# Designing an antibody Fv against the PLAT domain of human pancreatic triacylglycerol lipase

The target, the lipase's PLAT domain: WRYKVSVTLSGKKVTGHILVSLFGNKGNSKQYEIFKGTLKPDSTHSNEFDSDVDVGDLQMVKFIWYNNVINPTLPRVGASKIIVETNVGKQFNFCSPETVREEVLLTLTPC

The starting Fv, numbered sequentially along each chain: VH: QVQLVQSGAEVKKPGASVKVSCKASGYNFKFFPLHWVRQAPGQGLEWMGYIYAYIVLTKYNEKFKGKATMTSDTSASTAYMELSSLRSDDTAVYYCARQADFGLSFAYWGQGTTVTVSS VL: DIVMTQSPSTLSASVGDRVTITCKASQSVSNYLAWYQQKPGKAPKLLISDATTLQSGVPSRFSGSGSGTEFTLTISSLQPDDFATYFCQQLYYSPRTFGQGTKLEIK

Modelled complex:
Amino acid sequence: WRYKVSVTLSGKKVTGHILVSLFGNKGNSKQYEIFKGTLKPDSTHSNEFDSDVDVGDLQMVKFIWYNNVINPTLPRVGASKIIVETNVGKQFNFCSPETVREEVLLTLTPC
Amino acid sequence: QVQLVQSGAEVKKPGASVKVSCKASGYNFKFFPLHWVRQAPGQGLEWMGYIYAYIVLTKYNEKFKGKATMTSDTSASTAYMELSSLRSDDTAVYYCARQADFGLSFAYWGQGTTVTVSS
Amino acid sequence: DIVMTQSPSTLSASVGDRVTITCKASQSVSNYLAWYQQKPGKAPKLLISDATTLQSGVPSRFSGSGSGTEFTLTISSLQPDDFATYFCQQLYYSPRTFGQGTKLEIK
């Protein structure tokens, strides 16, 4: 099952990985990497992946990021918007005003 | 069914090193961080760090940097932790643990590997 | 490092008792808290995730509550199988620290 995920970042500028997991009425996906590199606030990053699970109609998504280096300032990163496009052309939008430290899950709800 | 099976108990002298293994089955090893946790005799649990093969990332609790080296062999679905320059206070049970499918808590644990350091 | 302090360190109780174990964080950890049960010679077992979510296969007599800095594990009617050591763990900050444990003993 093919999904296209676009993430618009918020919070601090860091270098690392961003991953997303999909939660739907038919099932939930594992975490998929959307982007690795410089995580700039207000930038948008997209990836397509094949899930072994059909999540159906999406109900929420979870975002997580990993810092490549130790940063003692404990920066926070978020996803202000995540757009998911399914293989049948359905589009789902999710938002959150929150930011999180690395390795912490951020839940985004429909918007 | 997710299983984590660890290597057997080890007895070492001070100054030696040891490498503990954790073989995973019942899931795709690379897609979940694998954590290491230690428990000294009669003591609580200490988080040591993780390896996340999917994104090629290893993170250590600062307390164990230089003591522990975490590696993995994805083709064998096996994680390793090497402890160097062993001292008597490295005597502990060492666990591997995997995160839950959709959360951060440690839902799956190995049986533990006892490492004893004695002169 | 975030310090997780459990109270009491040891608790003596009888079968059928209602018992409460508390866990206090040195800073807010929101709801990113797990509870584990450990029996002698065994690996820890996950009981509660996200402060309140009971894990599959865990008896309903176990419950978790709290958020921020104070958390509670409750066993509503203690059974013989519940005599063990209990640990909380915060998952909001690195390193992911555990509480020192609470040993639940038969009275």
């Amino acid at each position: 099952w093919r999904y296209k995920v676009s993430v618009t970042l918020s919070g601090k500028k860091v270098t690392g990985h961003i991953l997303v997991s999909l939660f739907g009425n038919k099932g939930n996906s594992k975490q998929y990497e959307i982007f690795k590199g410089t995580l700039k606030p207000d930038s948008t990053h997209s990836n397509e992946f094949d899930s072994d699970v059909d999540v159906g109609d999406l109900q929420m998504v979870k975002f997580i990021w990993y810092n490549n280096v130790i940063n003692p300032t404990l920066p926070r990163v978020g996803a202000s918007k995540i757009i998911v496009e399914t293989n049948v052309g359905k589009q789902f939008n999710f938002c959150s005003p929150e930011t999180v430290r690395e390795e912490v899950l951020l839940t985004l709800t429909p918007c | 069914q997710v299983q984590l099976v660890q290597s057997g108990a080890e007895v070492k002298k001070p100054g030696a090193s040891v490498k503990v293994s954790c073989k995973a089955s019942g899931y795709n090893f690379k897609f979940f961080p694998l954590h290491w946790v230690r428990q000294a005799p009669g003591q609580g649990l200490e988080w040591m760090g993780y390896i996340y093969a999917y994104i090629v990332l290893t993170k250590y609790n600062e307390k164990f940097k230089g003591k522990a080296t975490m590696t993995s062999d994805t083709s064998a679905s096996t994680a390793y932790m090497e402890l160097s320059s062993l001292r008597s206070d490295d005597t502990a049970v060492y666990y591997c643990a995997r995160q839950a499918d959709f959360g951060l808590s440690f839902a799956y644990w190995g049986q533990g590997t006892t490492v004893t350091v004695s002169s | 490092d975030i310090v997780m302090t459990q109270s009491p360190s040891t608790l003596s109780a009888s079968v059928g008792d209602r018992v409460t174990i508390t866990c206090k964080a040195s800073q807010s950890v929101s709801n990113y808290l797990a509870w584990y049960q450990q029996k002698p010679g065994k690996a820890p077992k996950l009981l509660i995730s996200d402060a309140t979510t009971l894990q599959s296969g865990v008896p309903s007599r176990f419950s978790g509550s709290g958020s921020g800095t104070e958390f509670t594990l409750t066993i509503s009617s203690l059974q013989p199988d519940d005599f063990a050591t209990y640990f909380c763990q915060q998952l909001y900050y690195s390193p992911r620290t555990f509480g020192q444990g609470t040993k639940l003993e038969i009275k």

All structures and binding effects here are model predictions, and experiments might show something different.

## The heavy-chain loops and the edge of CDR-L3

What does heavy-chain Gln99Asn do at a CDR-H3 position with no lasting target contact? Predicted binding is essentially unchanged, so the starting Fv remains the working design. Asparagine does not engage the target either, which probably explains why shortening the side chain matters little.

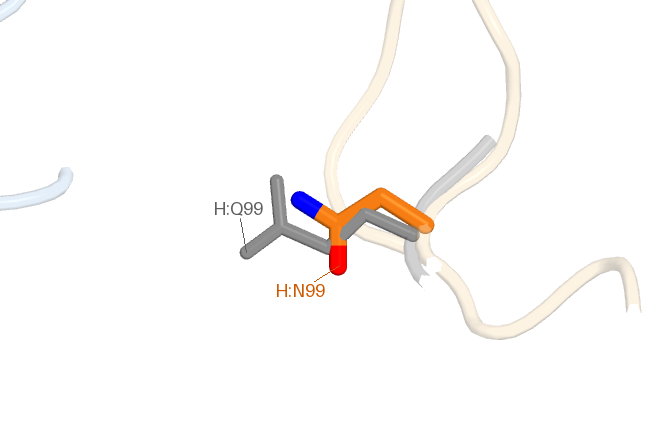
Heavy-chain Gln99Asn, with the old side chain gray and the new one orange; target residues, otherwise blue, are too distant to appear. Each close-up shows one of several predicted models, with close polar atoms joined by dashes; the text goes by what most predictions agree on, which may be fewer bonds.

Heavy-chain Tyr52, in CDR-H2, rests against target Leu19 and Tyr66 and hydrogen-bonds to target Gln31. How does Tyr52Leu fare? It comes out behind in the prediction. Leucine keeps only the Tyr66 contact, suggesting that hydrophobicity cannot replace the reach of the ring and its hydroxyl.

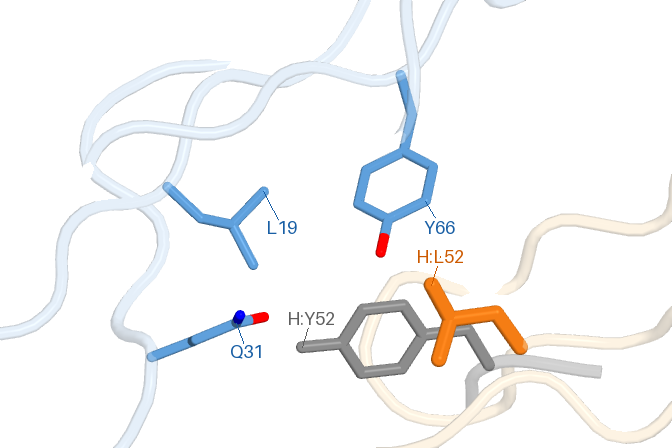
Heavy-chain Tyr52Leu beside target Leu19, Gln31 and Tyr66.

What about heavy-chain Tyr52Phe, which removes just the hydroxyl that bonds to target Gln31? This swap is also predicted to impair binding. Phenylalanine still meets target Leu19 and Tyr66, so the missing hydrogen bond is the likely cost.

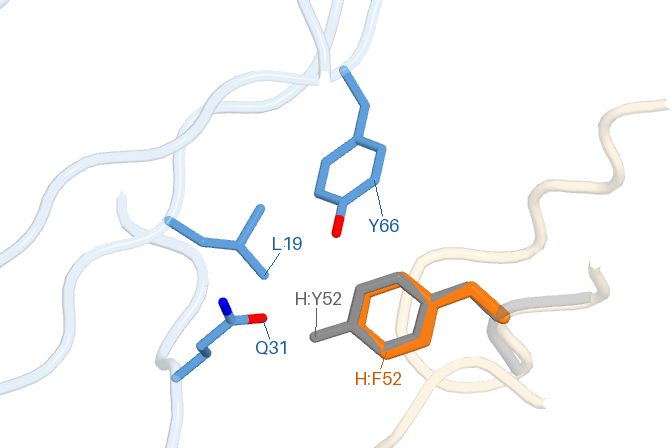
Heavy-chain Tyr52Phe with target Leu19, Gln31 and Tyr66.

In CDR-L3, light-chain Tyr92 hydrogen-bonds to target Arg76 and lies against target Val104. What follows from Tyr92Ile? The swap is predicted to be neutral and is not kept. Isoleucine gives up the bond but touches target Arg101 as well as Val104, so nonpolar contact may compensate.

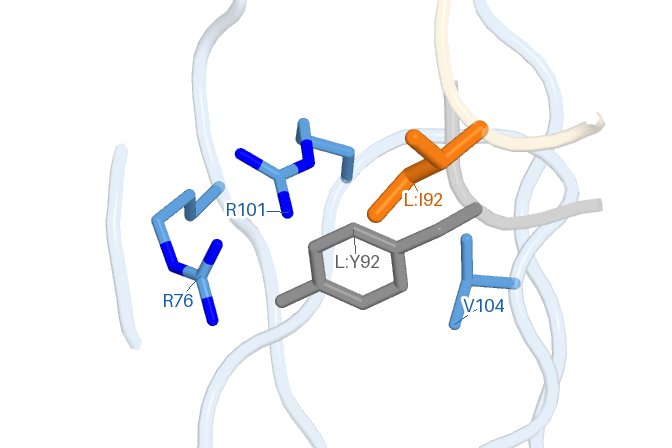
Light-chain Tyr92Ile near target Arg76, Arg101 and Val104.

Heavy-chain Tyr54, in CDR-H2, covers target Leu19, Tyr32 and Glu33 and hydrogen-bonds to the Glu33 backbone. What happens when Tyr54Lys puts a positive charge there? Predicted binding is reduced. Despite the nearby glutamate, lysine finds no stable partner, and it probably suits this partly hydrophobic patch poorly.

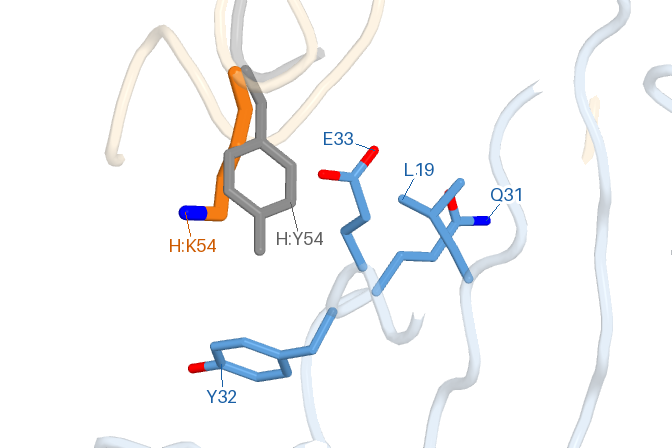
Heavy-chain Tyr54Lys with target Leu19, Gln31, Tyr32 and Glu33.

## The target's acidic pair and the loop around its Lys30

Light-chain Ser94, in CDR-L3, only grazes target Glu103. What does the larger side chain of Ser94His do? This candidate comes out slightly ahead in the prediction and becomes the working design. Histidine hydrogen-bonds to Glu103 and leans on target Ile70. That added reach may be partly offset by contacts lost elsewhere, with target Asn28 and Leu105.

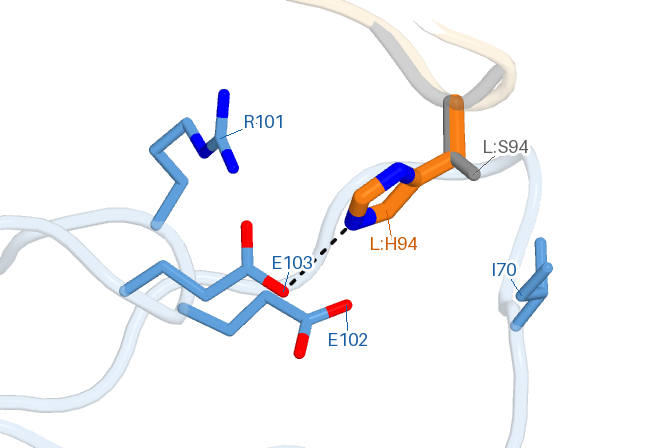
Light-chain Ser94His near target Ile70, Arg101, Glu102 and Glu103, with the old binder overlaid on the new pose.

Heavy-chain Phe31, in CDR-H1, sits against target Lys30. Does adding a hydroxyl through Phe31Tyr matter? Predicted binding is about the same, and phenylalanine stays. Tyrosine keeps the contact and adds a hydrogen bond to Lys30, but that bond may be worth little more than the bonds to water it replaces.

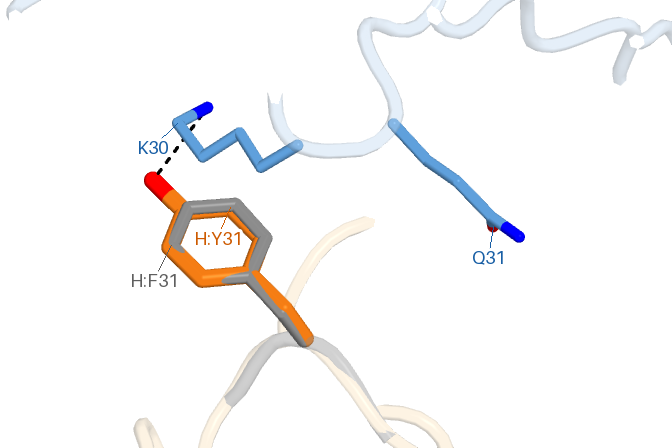
Heavy-chain Phe31Tyr beside target Lys30 and Gln31.

Light-chain His94 now touches target Ile70 and bonds to target Glu103. How does His94Arg compare? It is predicted to improve binding and is carried forward. Arginine leaves Ile70 and forms salt bridges with both target Glu102 and Glu103, while the Fv regains its contacts with target Asn28 and Leu105. A long, positive side chain seems well matched to the two adjacent acids.

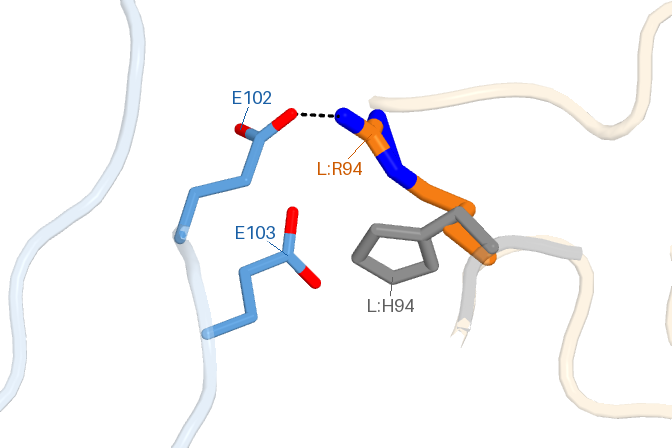
Light-chain His94Arg with target Glu102 and Glu103, with the old binder overlaid on the new pose.

In CDR-H3, heavy-chain Phe102 lies against target Phe23 and Asn28. What does Phe102Tyr change? It is predicted to be slightly beneficial and joins the working design. The ring keeps the same partners, and elsewhere light-chain Arg96 gains a hydrogen bond to the backbone of target Glu103. The local contacts do not explain the small gain.

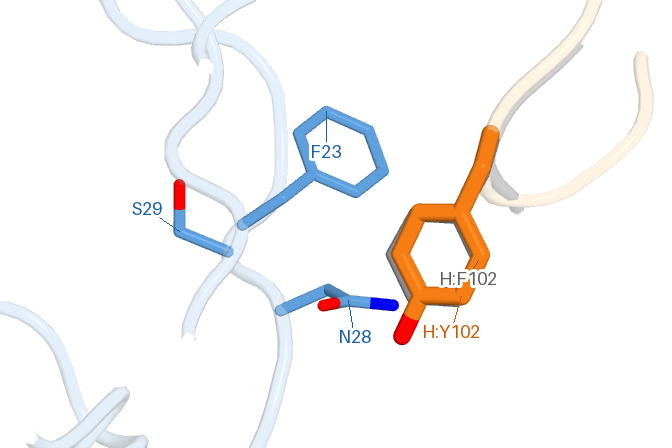
Heavy-chain Phe102Tyr near target Phe23, Asn28 and Ser29.

## CDR-H2 across the target's strands

How does heavy-chain Tyr52Gln fare, putting a flexible amide where tyrosine meets target Leu19, Gln31 and Tyr66? Predicted binding is greatly reduced. Glutamine touches and hydrogen-bonds to Tyr66 alone, the pose shifts, and heavy-chain Tyr54 loses its packing against target Tyr32 and Glu33. The original ring may help position the surrounding loop.

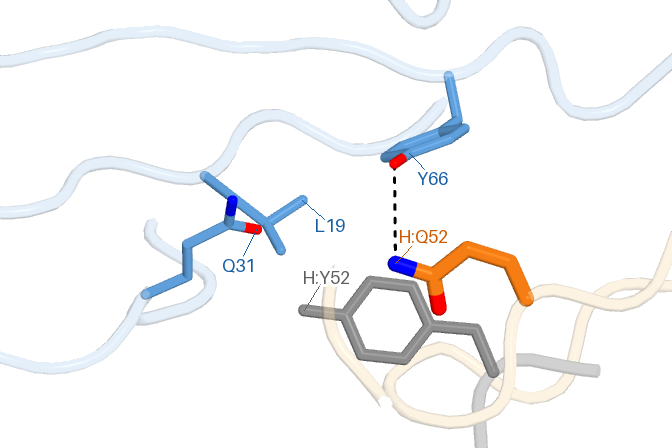
Heavy-chain Tyr52Gln with target Leu19, Gln31 and Tyr66.

Heavy-chain Lys59 forms a salt bridge with target Glu102 and a hydrogen bond to the backbone of target Asn67. What is the effect of Lys59Tyr? The swap is predicted to be harmful. Tyrosine settles against target Asn68 and Ile70, but these contacts apparently cannot repay the loss of both polar interactions.

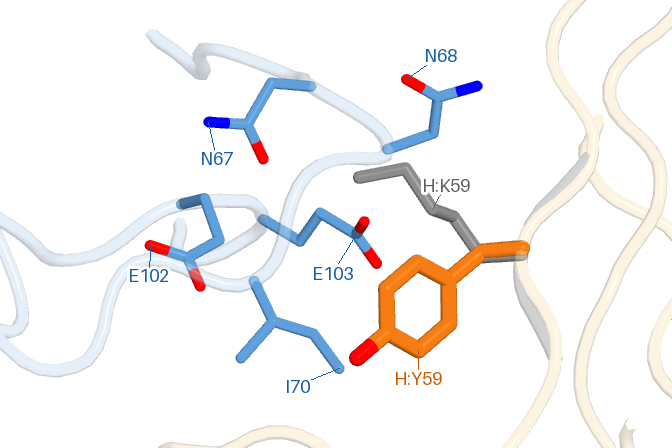
Heavy-chain Lys59Tyr among target Asn67, Asn68, Ile70, Glu102 and Glu103.

What if heavy-chain Tyr54Leu replaces the ring covering target Leu19, Tyr32 and Glu33 with a smaller hydrophobic group? This is predicted to be harmless, though the working design keeps tyrosine. Leucine merely brushes target Leu19 and Gln31, while heavy-chain Phe31 and Ile55 pick up target Tyr32 and Glu33, respectively. These neighbours may make up some of the loss.

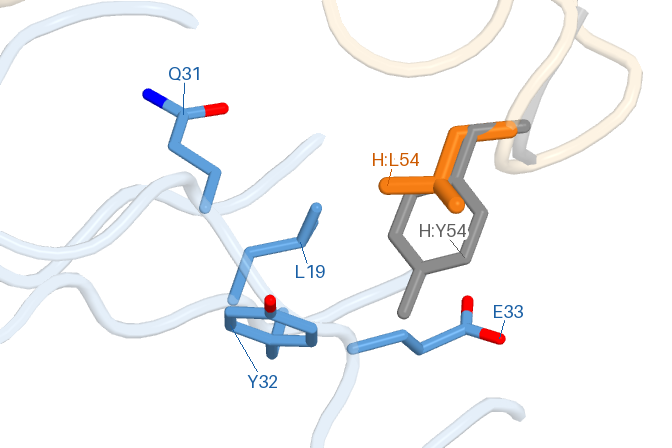
Heavy-chain Tyr54Leu beside target Leu19, Gln31, Tyr32 and Glu33.

Heavy-chain Tyr52Asn places a short amide at the position that contacts target Leu19, Gln31 and Tyr66. Where does this candidate land? It comes out far behind in the prediction. Asparagine makes only a glancing contact with Tyr66 and is probably too short to supply either the packing or the bond to Gln31.

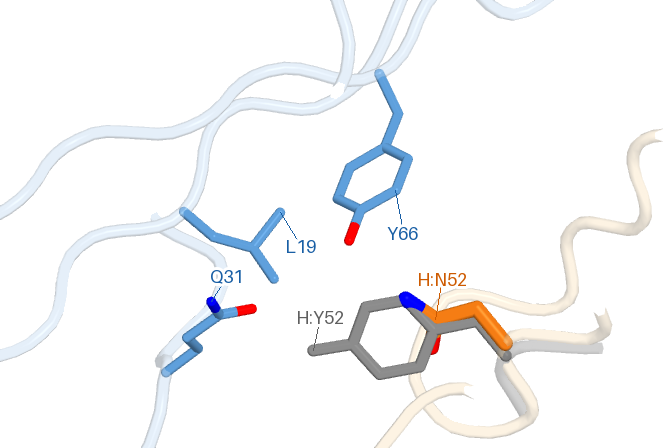
Heavy-chain Tyr52Asn near target Leu19, Gln31 and Tyr66.

And heavy-chain Tyr54His, which offers target Leu19, Tyr32 and Glu33 a smaller, more polar ring? It is predicted to be deleterious. Histidine retains the hydrogen bond to the Glu33 backbone but loses the packing. The same neighbours step in as with leucine and lysine, so contacts alone do not explain why only leucine is tolerated. Its greater hydrophobicity may be the difference.

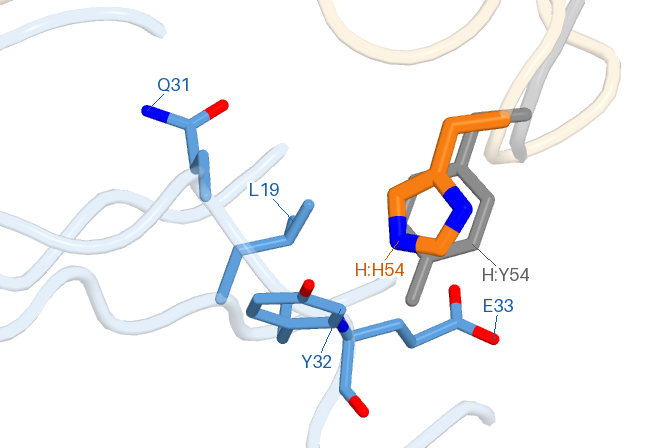
Heavy-chain Tyr54His with target Leu19, Gln31, Tyr32 and Glu33.

## CDR-L3 at the acidic pair

Light-chain Arg94 pairs with target Glu102 and Glu103. What comes of Arg94Tyr? Predicted binding is reduced, so arginine stays. Tyrosine touches target Ile70 and Glu102 and hydrogen-bonds to Glu103, but both salt bridges disappear, and heavy-chain Tyr50 loses its hold on target Tyr66 and Glu103. Charge appears to serve this site better than aromatic bulk.

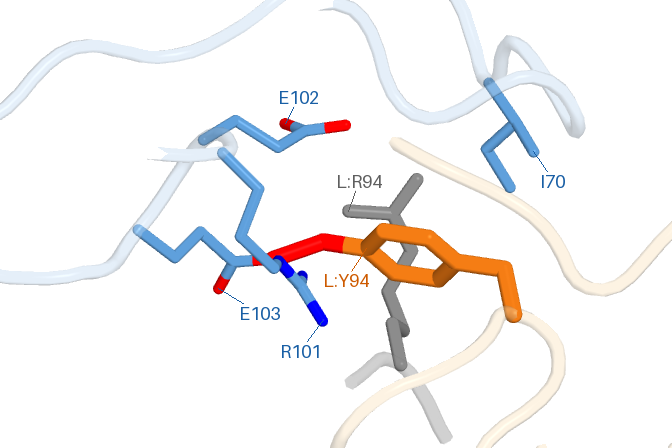
Light-chain Arg94Tyr near target Ile70, Arg101, Glu102 and Glu103.

## The whole interface

The best design is light-chain Ser94Arg + heavy-chain Phe102Tyr, with the arginine reached by way of histidine. Its predicted binding is greatly improved over the starting Fv, and its interface is modelled with confidence.

Its sequence: VH: QVQLVQSGAEVKKPGASVKVSCKASGYNFKFFPLHWVRQAPGQGLEWMGYIYAYIVLTKYNEKFKGKATMTSDTSASTAYMELSSLRSDDTAVYYCARQADYGLSFAYWGQGTTVTVSS VL: DIVMTQSPSTLSASVGDRVTITCKASQSVSNYLAWYQQKPGKAPKLLISDATTLQSGVPSRFSGSGSGTEFTLTISSLQPDDFATYFCQQLYYRPRTFGQGTKLEIK

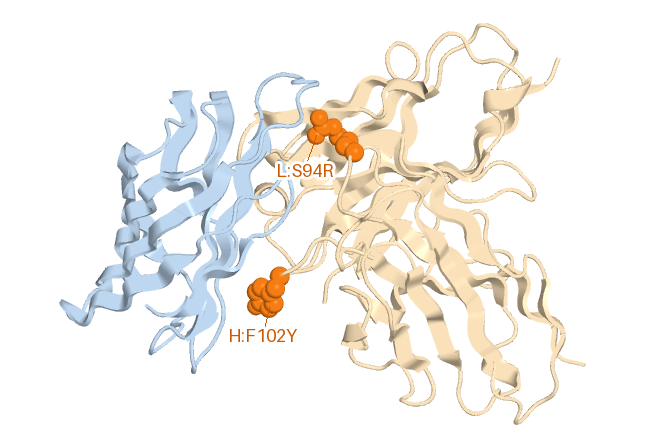
The final complex, with the target pale blue, the Fv pale orange, and light-chain Arg94 and heavy-chain Tyr102 as orange spheres.

What does this target want from a binder? The predictions favor positive side chains around target Glu102 and Glu103. Arginine is the best residue tried at light-chain position 94, and heavy-chain Lys59 and light-chain Arg96 supply further salt bridges.

On the strands bearing target Leu19 and Tyr66, the predictions favor aromatic and hydrophobic cover from CDR-H2. Heavy-chain position 52 calls for tyrosine, apparently for both its ring and its hydroxyl, while position 54 accepts tyrosine or leucine. Heavy-chain Tyr50, Ile55 and Leu57 also cover this surface, though no candidate tests them. Elsewhere, tyrosine has a slight edge at heavy-chain position 102, and heavy-chain positions 31 and 99 and light-chain position 92 each tolerate the one swap tried.

The predictions argue against replacing heavy-chain Tyr52, above all with an amide, against lysine or histidine at heavy-chain position 54, and against trading the charge of heavy-chain Lys59 or light-chain Arg94 for a tyrosine ring.